Designing a minibinder against a sulfurtransferase

The target is a sulfurtransferase, or possibly one domain of it, with the sequence: MSKSITIEGREIPLDKEGYLRNLDDWSPAVAEYMATSEDIDLTEAHWEVLRLLQDFYRQFELSPAMRPLVKYVGQQLGADKGRSIYLMQLFPPSPARVASKIAGLPKPTNCL

The starting binder has 68 residues: NEEEEEEDIEALKDMSDEEKAQHIAIIVKDRFQKDPEKGKELFRRLEKKYGKNPSLKKVFRLLKKYLN

Predicted complex (target, then binder):
């Protein structure tokens, strides 16, 4: 199945669920497109979580599922942000799936 | 603290192999950032317990590289 978007004059292939086929195609403009497709306006609060996910993937080649994501955010950004309700407010309706998609990372395991 | 670390280790028992990999990376990284010697000790303890699991070999390899 062929699916793509055009960002800054470049054609960027996506899989049928809208994830990047090549993670190196990611850019802030791609993130904005992905966020808009999820009805999300990116704020600095969103960007700091997205950067955390990208750094984690760069180090360990893992996209965290919800439970590990909540713990990681709490450890890195503070306990007040390491809460499911906080992440749900930023990345509804499925924070691990939505945040990974916007960050240009593979779909997390067990995000059915 | 040591009590929190024991809770983190205990939580692994109920996780799938994929969640174990994620959780191990997260707790070892956090401990290492706060206290490098304790982070390496936690790594060695978890590698002893889970290192023969084929699904977890990659995360231990990448963690070893991260810790030096």
């Amino acid at each position: 199945m062929s699916k793509s978007i055009t960002i800054e004059g470049r054609e960027i292939p996506l899989d049928k669920e809208g994830y990047l086929r090549n993670l190196d195609d990611w850019s802030p403009a791609v993130a904005e497109y992905m966020a808009t497709s999820e009805d999300i306006d990116l704020t600095e609060a969103h960007w700091e979580v997205l950067r955390l996910l990208q750094d984690f993937y760069r180090q360990f080649e893992l996209s965290p599922a919800m439970r590990p994501l909540v713990k990681y955010v709490g450890q890195q950004l503070g306990a007040d942000k390491g809460r499911s309700i906080y992440l749900m407010q930023l990345f509804p309706p499925s924070p691990a799936r939505v945040a990974s998609k916007i960050a240009g990372l593979p779909k997390p395991t067990n995000c059915l | 603290n040591e009590e929190e670390e024991e809770e983190d280790i205990e939580a692994l028992k109920d996780m799938s192999d994929e969640e174990k990999a994620q959780h191990i990376a997260i707790i070892v990284k956090d401990r290492f950032q706060k206290d490098p010697e304790k982070g390496k000790e936690l790594f060695r303890r978890l590698e002893k317990k889970y290192g023969k699991n084929p699904s977890l070999k990659k995360v231990f390899r990448l963690l070893k590289k991260y810790l030096n």

On the target, the site includes helical residues Phe56, Gln59, Phe60, Arg67, Pro68, Lys71, Tyr72, Gln75 and Gln76, and loop residues Glu61, Leu62, Pro64, Ala65, Thr109 and Asn110. The binder meets it mainly through helices 2 and 4. Every structure and effect described here is a prediction, and none rests on binding measurements. Each step mutates the parent, meaning the best binder so far, and is compared with it.

The first step, Ala21 to Glu with Asp30 to Asn, is computed to be unfavorable. Both positions lie in helix 2. Glu21 packs against target Leu62, which alanine only grazes, while Asn30 keeps the contact with target Gln75. A charge beside leucine may be a poor match, but the two effects cannot be separated. The parent stays.

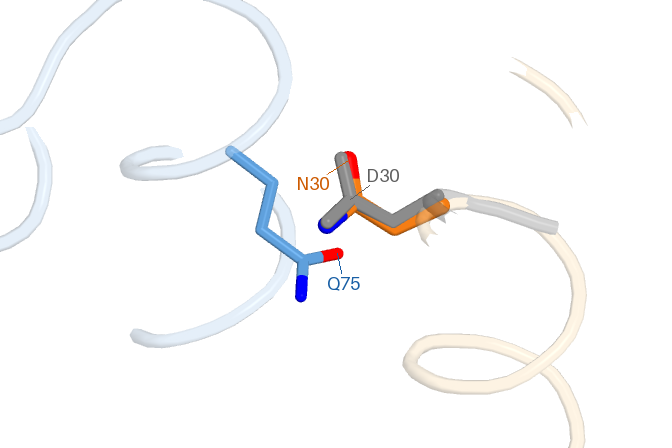
Asp30 to Asn beside target Gln75, with the old side chain gray, the new one orange and the target blue. Throughout, dashed lines are the polar contacts of just the one model drawn; the discussion ignores those that don't recur across predictions.

Gln22 to Ala with Ile26 to Val, both in helix 2, is favored by the calculation. Ala22 gives up target Leu62 and a hydrogen bond to the target Ala65 backbone, but keeps target Pro64 and Pro68 and reaches Phe56. Val26 stays on target Phe56 and Tyr72, exchanging Pro68 for Lys71. Smaller nonpolar side chains may seat the helix better on these rings. This design becomes the parent.

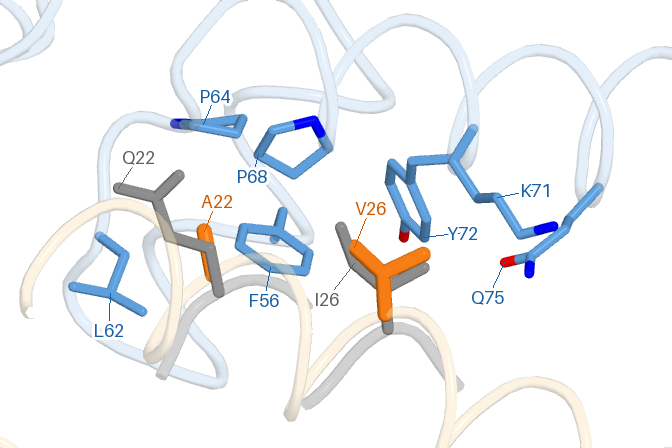
Gln22 to Ala and Ile26 to Val near target Phe56, Pro64, Pro68, Lys71 and Tyr72.

Combining Ala25 to Met, Lys29 to Tyr and Leu62 to Ala is expected to hurt greatly. No reliable binding arrangement emerges. In the parent, all three binder residues touch target Phe60; Ala25 also meets target Phe56, and Lys29 hydrogen bonds to target Gln59 and Tyr72. Reshaping so much of this aromatic patch's covering may spoil the fit.

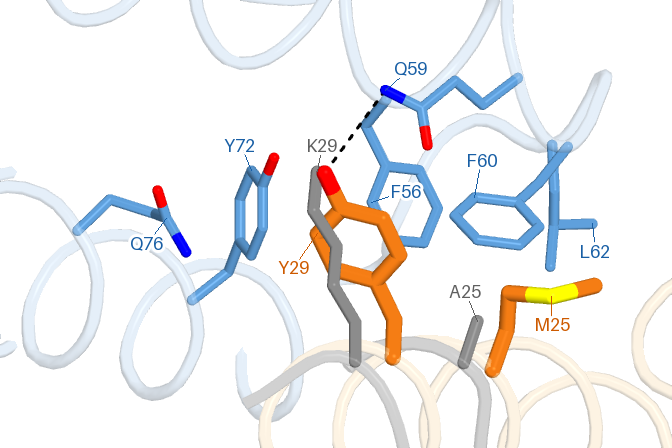
Lys29 to Tyr and Ala25 to Met near target Phe56, Gln59, Phe60 and Tyr72.

Glu18 to Asn, His23 to Phe and Asp30 to Tyr, all in helix 2, are together computed to be favorable. His23 only brushes target Pro68, whereas Phe23 lies against both Pro68 and Lys71. Asn18 still touches target Thr109, without the former hydrogen bond, and Tyr30 stays on target Gln75. Aromatic rings suit proline and the aliphatic stem of lysine, which may explain part of the gain. All three mutations pass into the new parent.

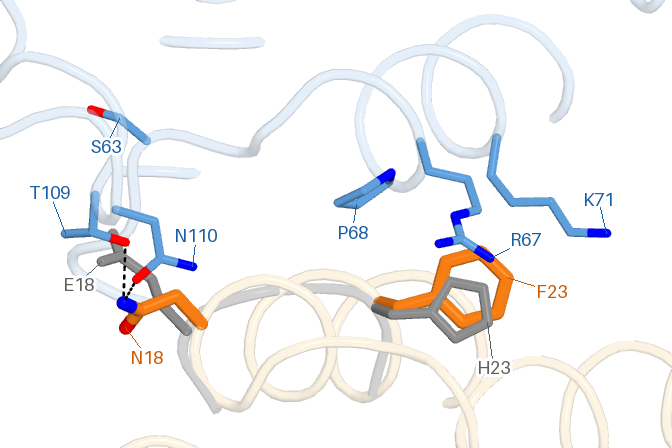
Glu18 to Asn and His23 to Phe near target Pro68, Lys71 and Thr109.

Met15 to Phe with Ala25 to Asp is strongly disfavored. The binder adopts a different pose. Its loop residue Phe15 adds target Met66 and Leu112 to the existing Arg67 contact, but Asp25 finds no stable partner. A carboxylate is plausibly unwelcome against the target phenylalanines that Ala25 covers.

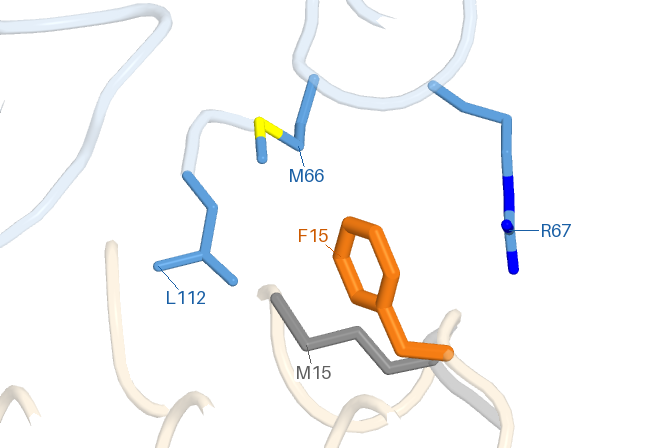
Met15 to Phe near target Met66, Arg67 and Leu112, with the old binder overlaid on the new pose.

The calculation also strongly disfavors Phe23 to Ile, Ala25 to Tyr and Leu62 to Val. It cannot place this binder with confidence. The old side chains cover target Pro68 and Lys71 as well as Phe56 and Phe60, so both packing regions may be disturbed at once.

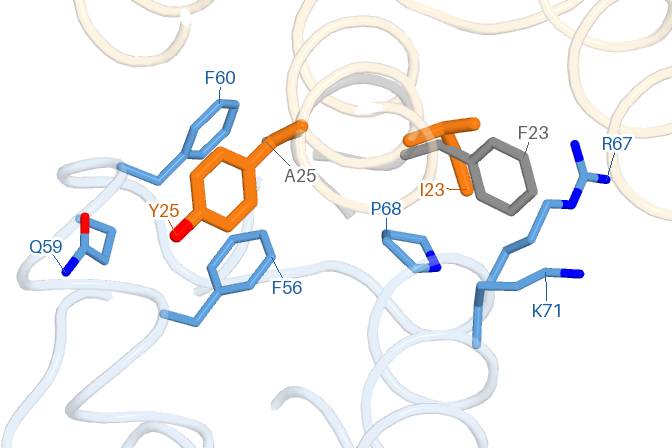
Ala25 to Tyr and Phe23 to Ile near target Phe56, Phe60, Pro68 and Lys71.

Asp14 to Glu, in helix 1, with Ala22 to Lys is computed to be very unfavorable. Glu14 loses the salt bridge to target Arg67 despite keeping its charge. Lys22 adds contacts with target Leu62 and Ser63, including a backbone hydrogen bond, while binder Asn18 leaves target Thr109. The longer side chains may not fit the parent's geometry.

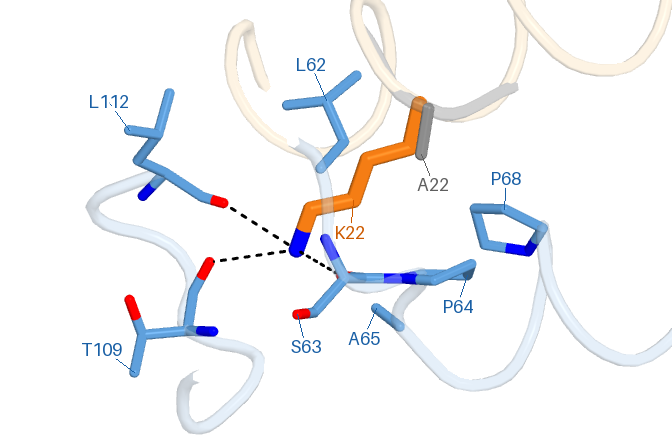
Ala22 to Lys near target Leu62, Ser63, Pro64 and Pro68.

Ala22 to Leu with Ala25 to Ser is expected to hurt badly. Again no dependable pose results. Leucine may crowd target Pro64 and Pro68, while serine, although small, brings a hydroxyl to target Phe56 and Phe60.

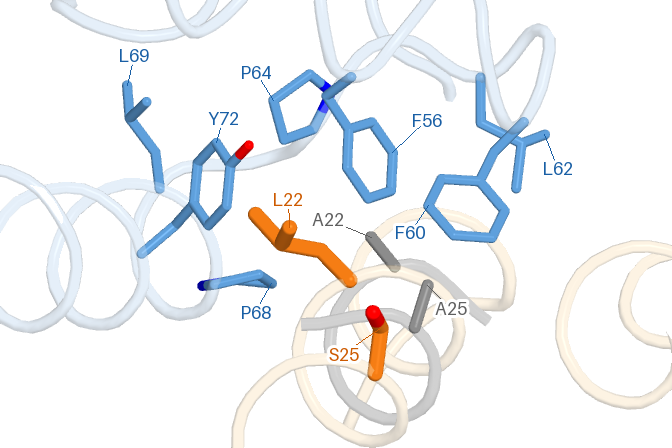
Ala22 to Leu and Ala25 to Ser near target Phe56, Phe60, Pro64 and Pro68.

Ser16 to Gln, Glu19 to Ala and Tyr66 to Glu together are disfavored. In the loop, Gln16 preserves the hydrogen bond to target Asn110. In helix 2, Ala19 cannot make the salt bridge to target Arg67, and in helix 4, Glu66 keeps target Phe60 but loses Gln59. Hydrogen bonds to target Tyr72 and Gln76 also disappear, so the cost may be spread across several polar contacts.

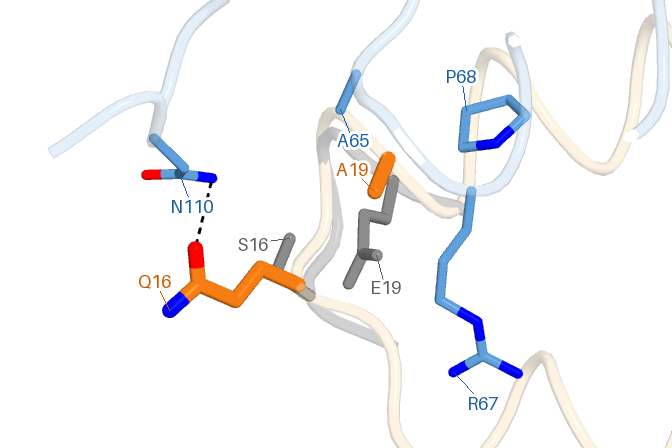
Glu19 to Ala and Ser16 to Gln near target Arg67 and Asn110.

Glu19 to Lys with Phe23 to Leu is computed to be highly unfavorable. Lys19 rests on target Ala65 instead of pairing with Arg67, and Leu23 keeps target Pro68 but loses Lys71. Binder Asp8 picks up target Arg67, apparently without making up for these losses.

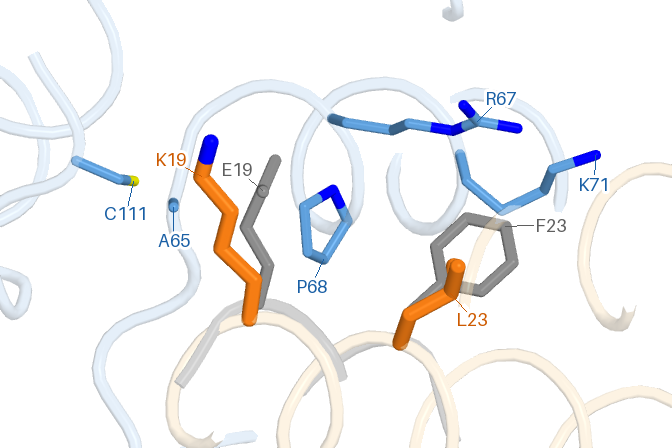
Phe23 to Leu and Glu19 to Lys near target Ala65, Arg67, Pro68 and Lys71.

For Glu19 to Gln with Ala21 to Trp, the calculation is strongly unfavorable. Neutral Gln19 hardly reaches target Arg67. Trp21 packs against target Leu62 and hydrogen bonds to the Phe60 backbone, but helix 4 loses some packing on target Phe60 and Glu61. Either the missing charge or the added bulk could be responsible.

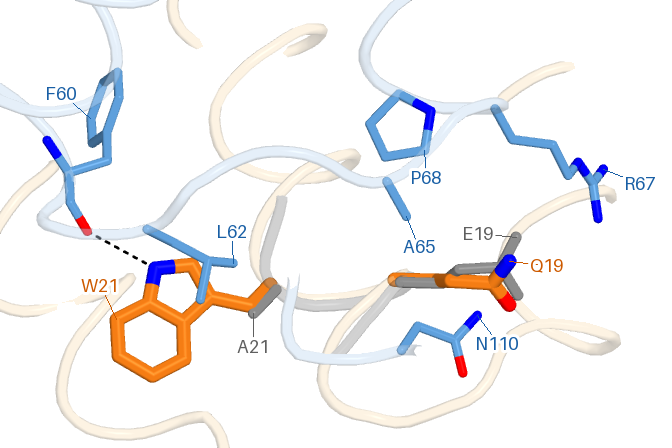
Glu19 to Gln and Ala21 to Trp near target Phe60, Leu62 and Arg67.

Ala22 to Val, Phe23 to Glu and Tyr30 to Glu are expected to hurt considerably. Val22 adds target Phe56 and Leu62, Glu23 forms a salt bridge with target Lys71, and Glu30 hydrogen bonds to target Gln75. However, position 23 leaves target Pro68, and binder Glu19 loses target Arg67. The new polar pairs seem a poor exchange for what is lost.

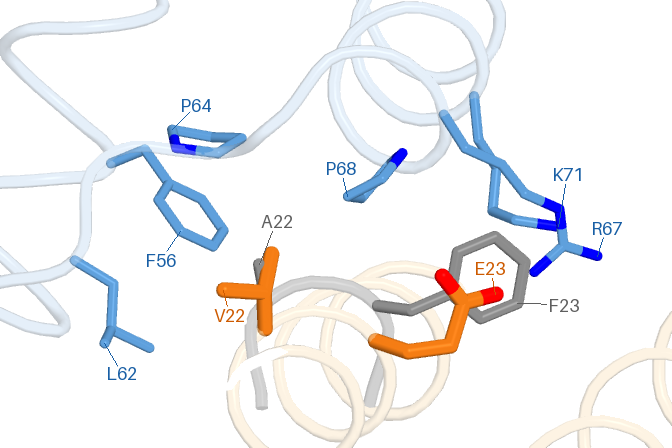
Ala22 to Val and Phe23 to Glu near target Phe56, Leu62, Arg67, Pro68 and Lys71.

Asn18 to Asp with Tyr66 to Leu is computed to be about neutral. Asp18 stays on target Thr109, and Leu66 keeps target Phe60 while releasing Gln59. Position 66 thus seems not to require a ring. The parent is retained.

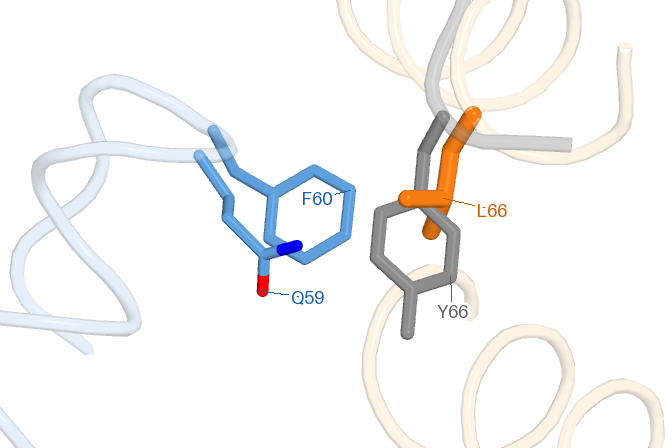
Tyr66 to Leu beside target Gln59 and Phe60.

The set Glu19 to Met, Lys58 to Trp and Tyr66 to Phe is heavily disfavored. The pose shifts. Met19 trades target Arg67 for Leu62, Pro64 and Pro68. In helix 4, Trp58 trades a salt bridge with target Glu61 for packing on Phe60, and Phe66 has no lasting contact. The charge pairs may help hold the binder in register.

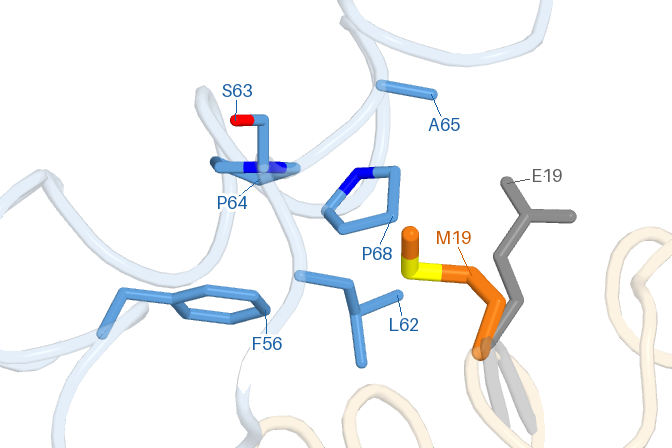
Glu19 to Met near target Leu62, Pro64 and Pro68, with the old binder overlaid on the new pose.

Asn18 to Asp, Val26 to Ile and Lys29 to Ala are expected to make little difference. Asp18 gains a hydrogen bond to target Asn110, and Ile26 exchanges target Lys71 for Pro68. Ala29 keeps target Phe60 but loses the hydrogen bonds to Gln59 and Tyr72. Those bonds may be dispensable, or the changes may offset one another. The parent stays.

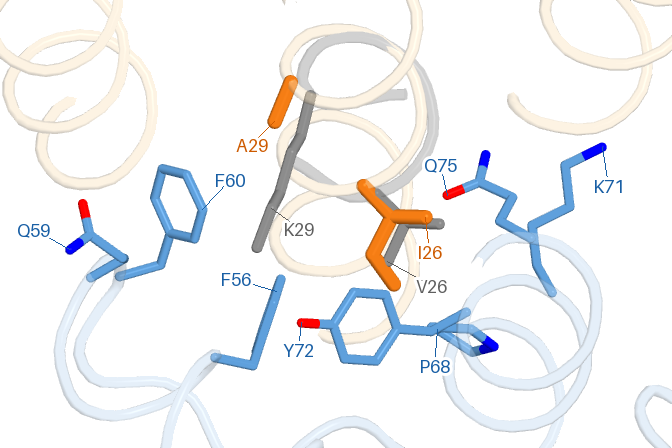
Val26 to Ile and Lys29 to Ala near target Gln59, Phe60, Pro68, Lys71 and Tyr72.

Glu19 to Ala with Ala22 to Val is computed to be unfavorable. Ala19 has no persistent target contact, while Val22 adds target Phe56 and Leu62. The extra packing apparently does not repay the lost salt bridge to target Arg67.

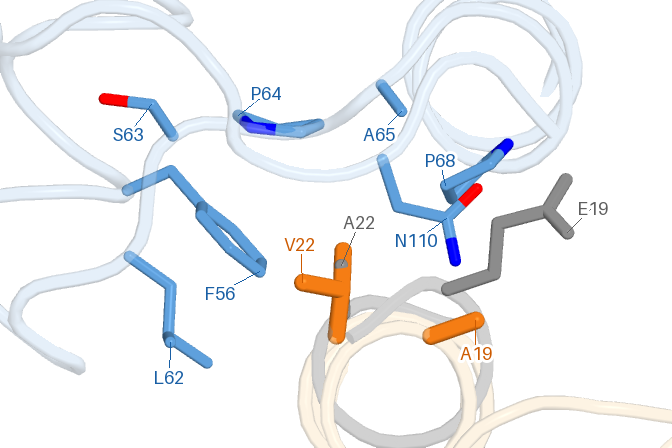
Ala22 to Val and Glu19 to Ala near target Phe56, Leu62, Pro64 and Pro68.

Ala22 to Trp with Ala25 to Ile is expected to hurt severely. Trp22 spreads widely, reaching target Leu53, Leu69 and Tyr72, and Ile25 keeps target Phe56 and Phe60. Yet the binder loses its contact with target Thr109 and its hydrogen bonds to Gln59 and Gln76. Bulk in the middle may unseat both ends of helix 2.

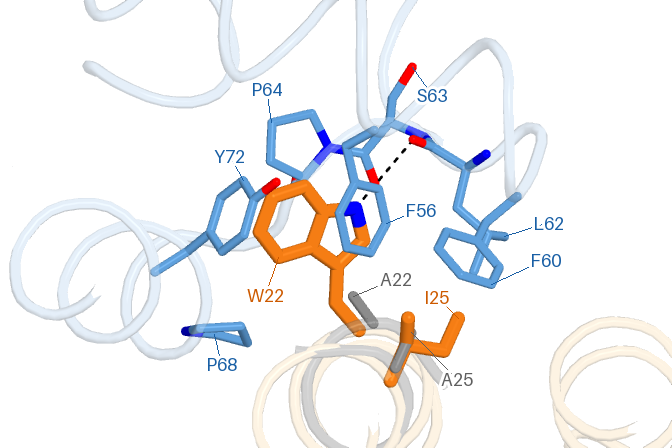
Ala22 to Trp and Ala25 to Ile near target Phe56, Phe60, Pro64, Pro68 and Tyr72.

The best design overall comes from the fourth step and carries Glu18 to Asn, Gln22 to Ala, His23 to Phe, Ile26 to Val and Asp30 to Tyr. It is computed to be far more favorable than the start, with a confidently predicted interface. Its sequence is: NEEEEEEDIEALKDMSDNEKAAFIAVIVKYRFQKDPEKGKELFRRLEKKYGKNPSLKKVFRLLKKYLN

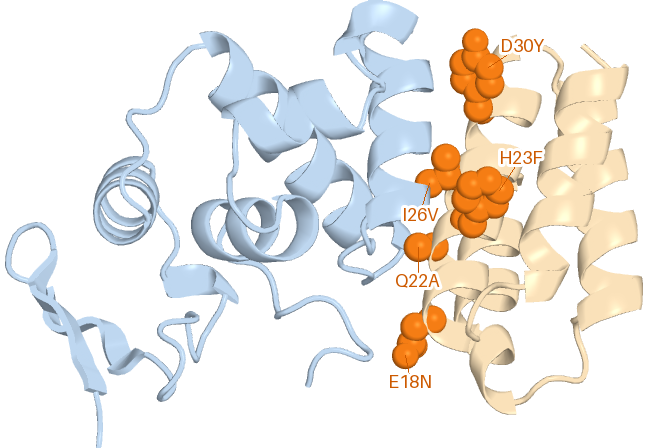
The final complex, with the target pale blue, the binder pale orange and the side chains that differ from the start as orange spheres.

Because mutations always come in groups, preferences at single positions remain inferences. The predictions favor a compact nonpolar center on binder helix 2: Ala22 against target Pro64 and Pro68, Ala25 against target Phe56 and Phe60, and valine or perhaps isoleucine at 26 against target Phe56 and Tyr72. Beside this center they favor aromatic rings, with binder Phe23 over target Pro68 and Lys71, and binder Tyr30 on target Gln75. From helix 4, binder Leu62 and Leu63 supply further nonpolar cover for target Phe60.

Around that core, the predictions favor keeping the charge pairs: binder Glu19 and Asp14 with target Arg67, and binder Lys58 with target Glu61. Binder positions 18, 29 and 66 appear more tolerant. The changes to avoid are enlarging Ala22, making Ala25 larger or polar, replacing the ring of Phe23 and removing the negative charge of Glu19, since every design that does any of these is disfavored, even when it gains new contacts.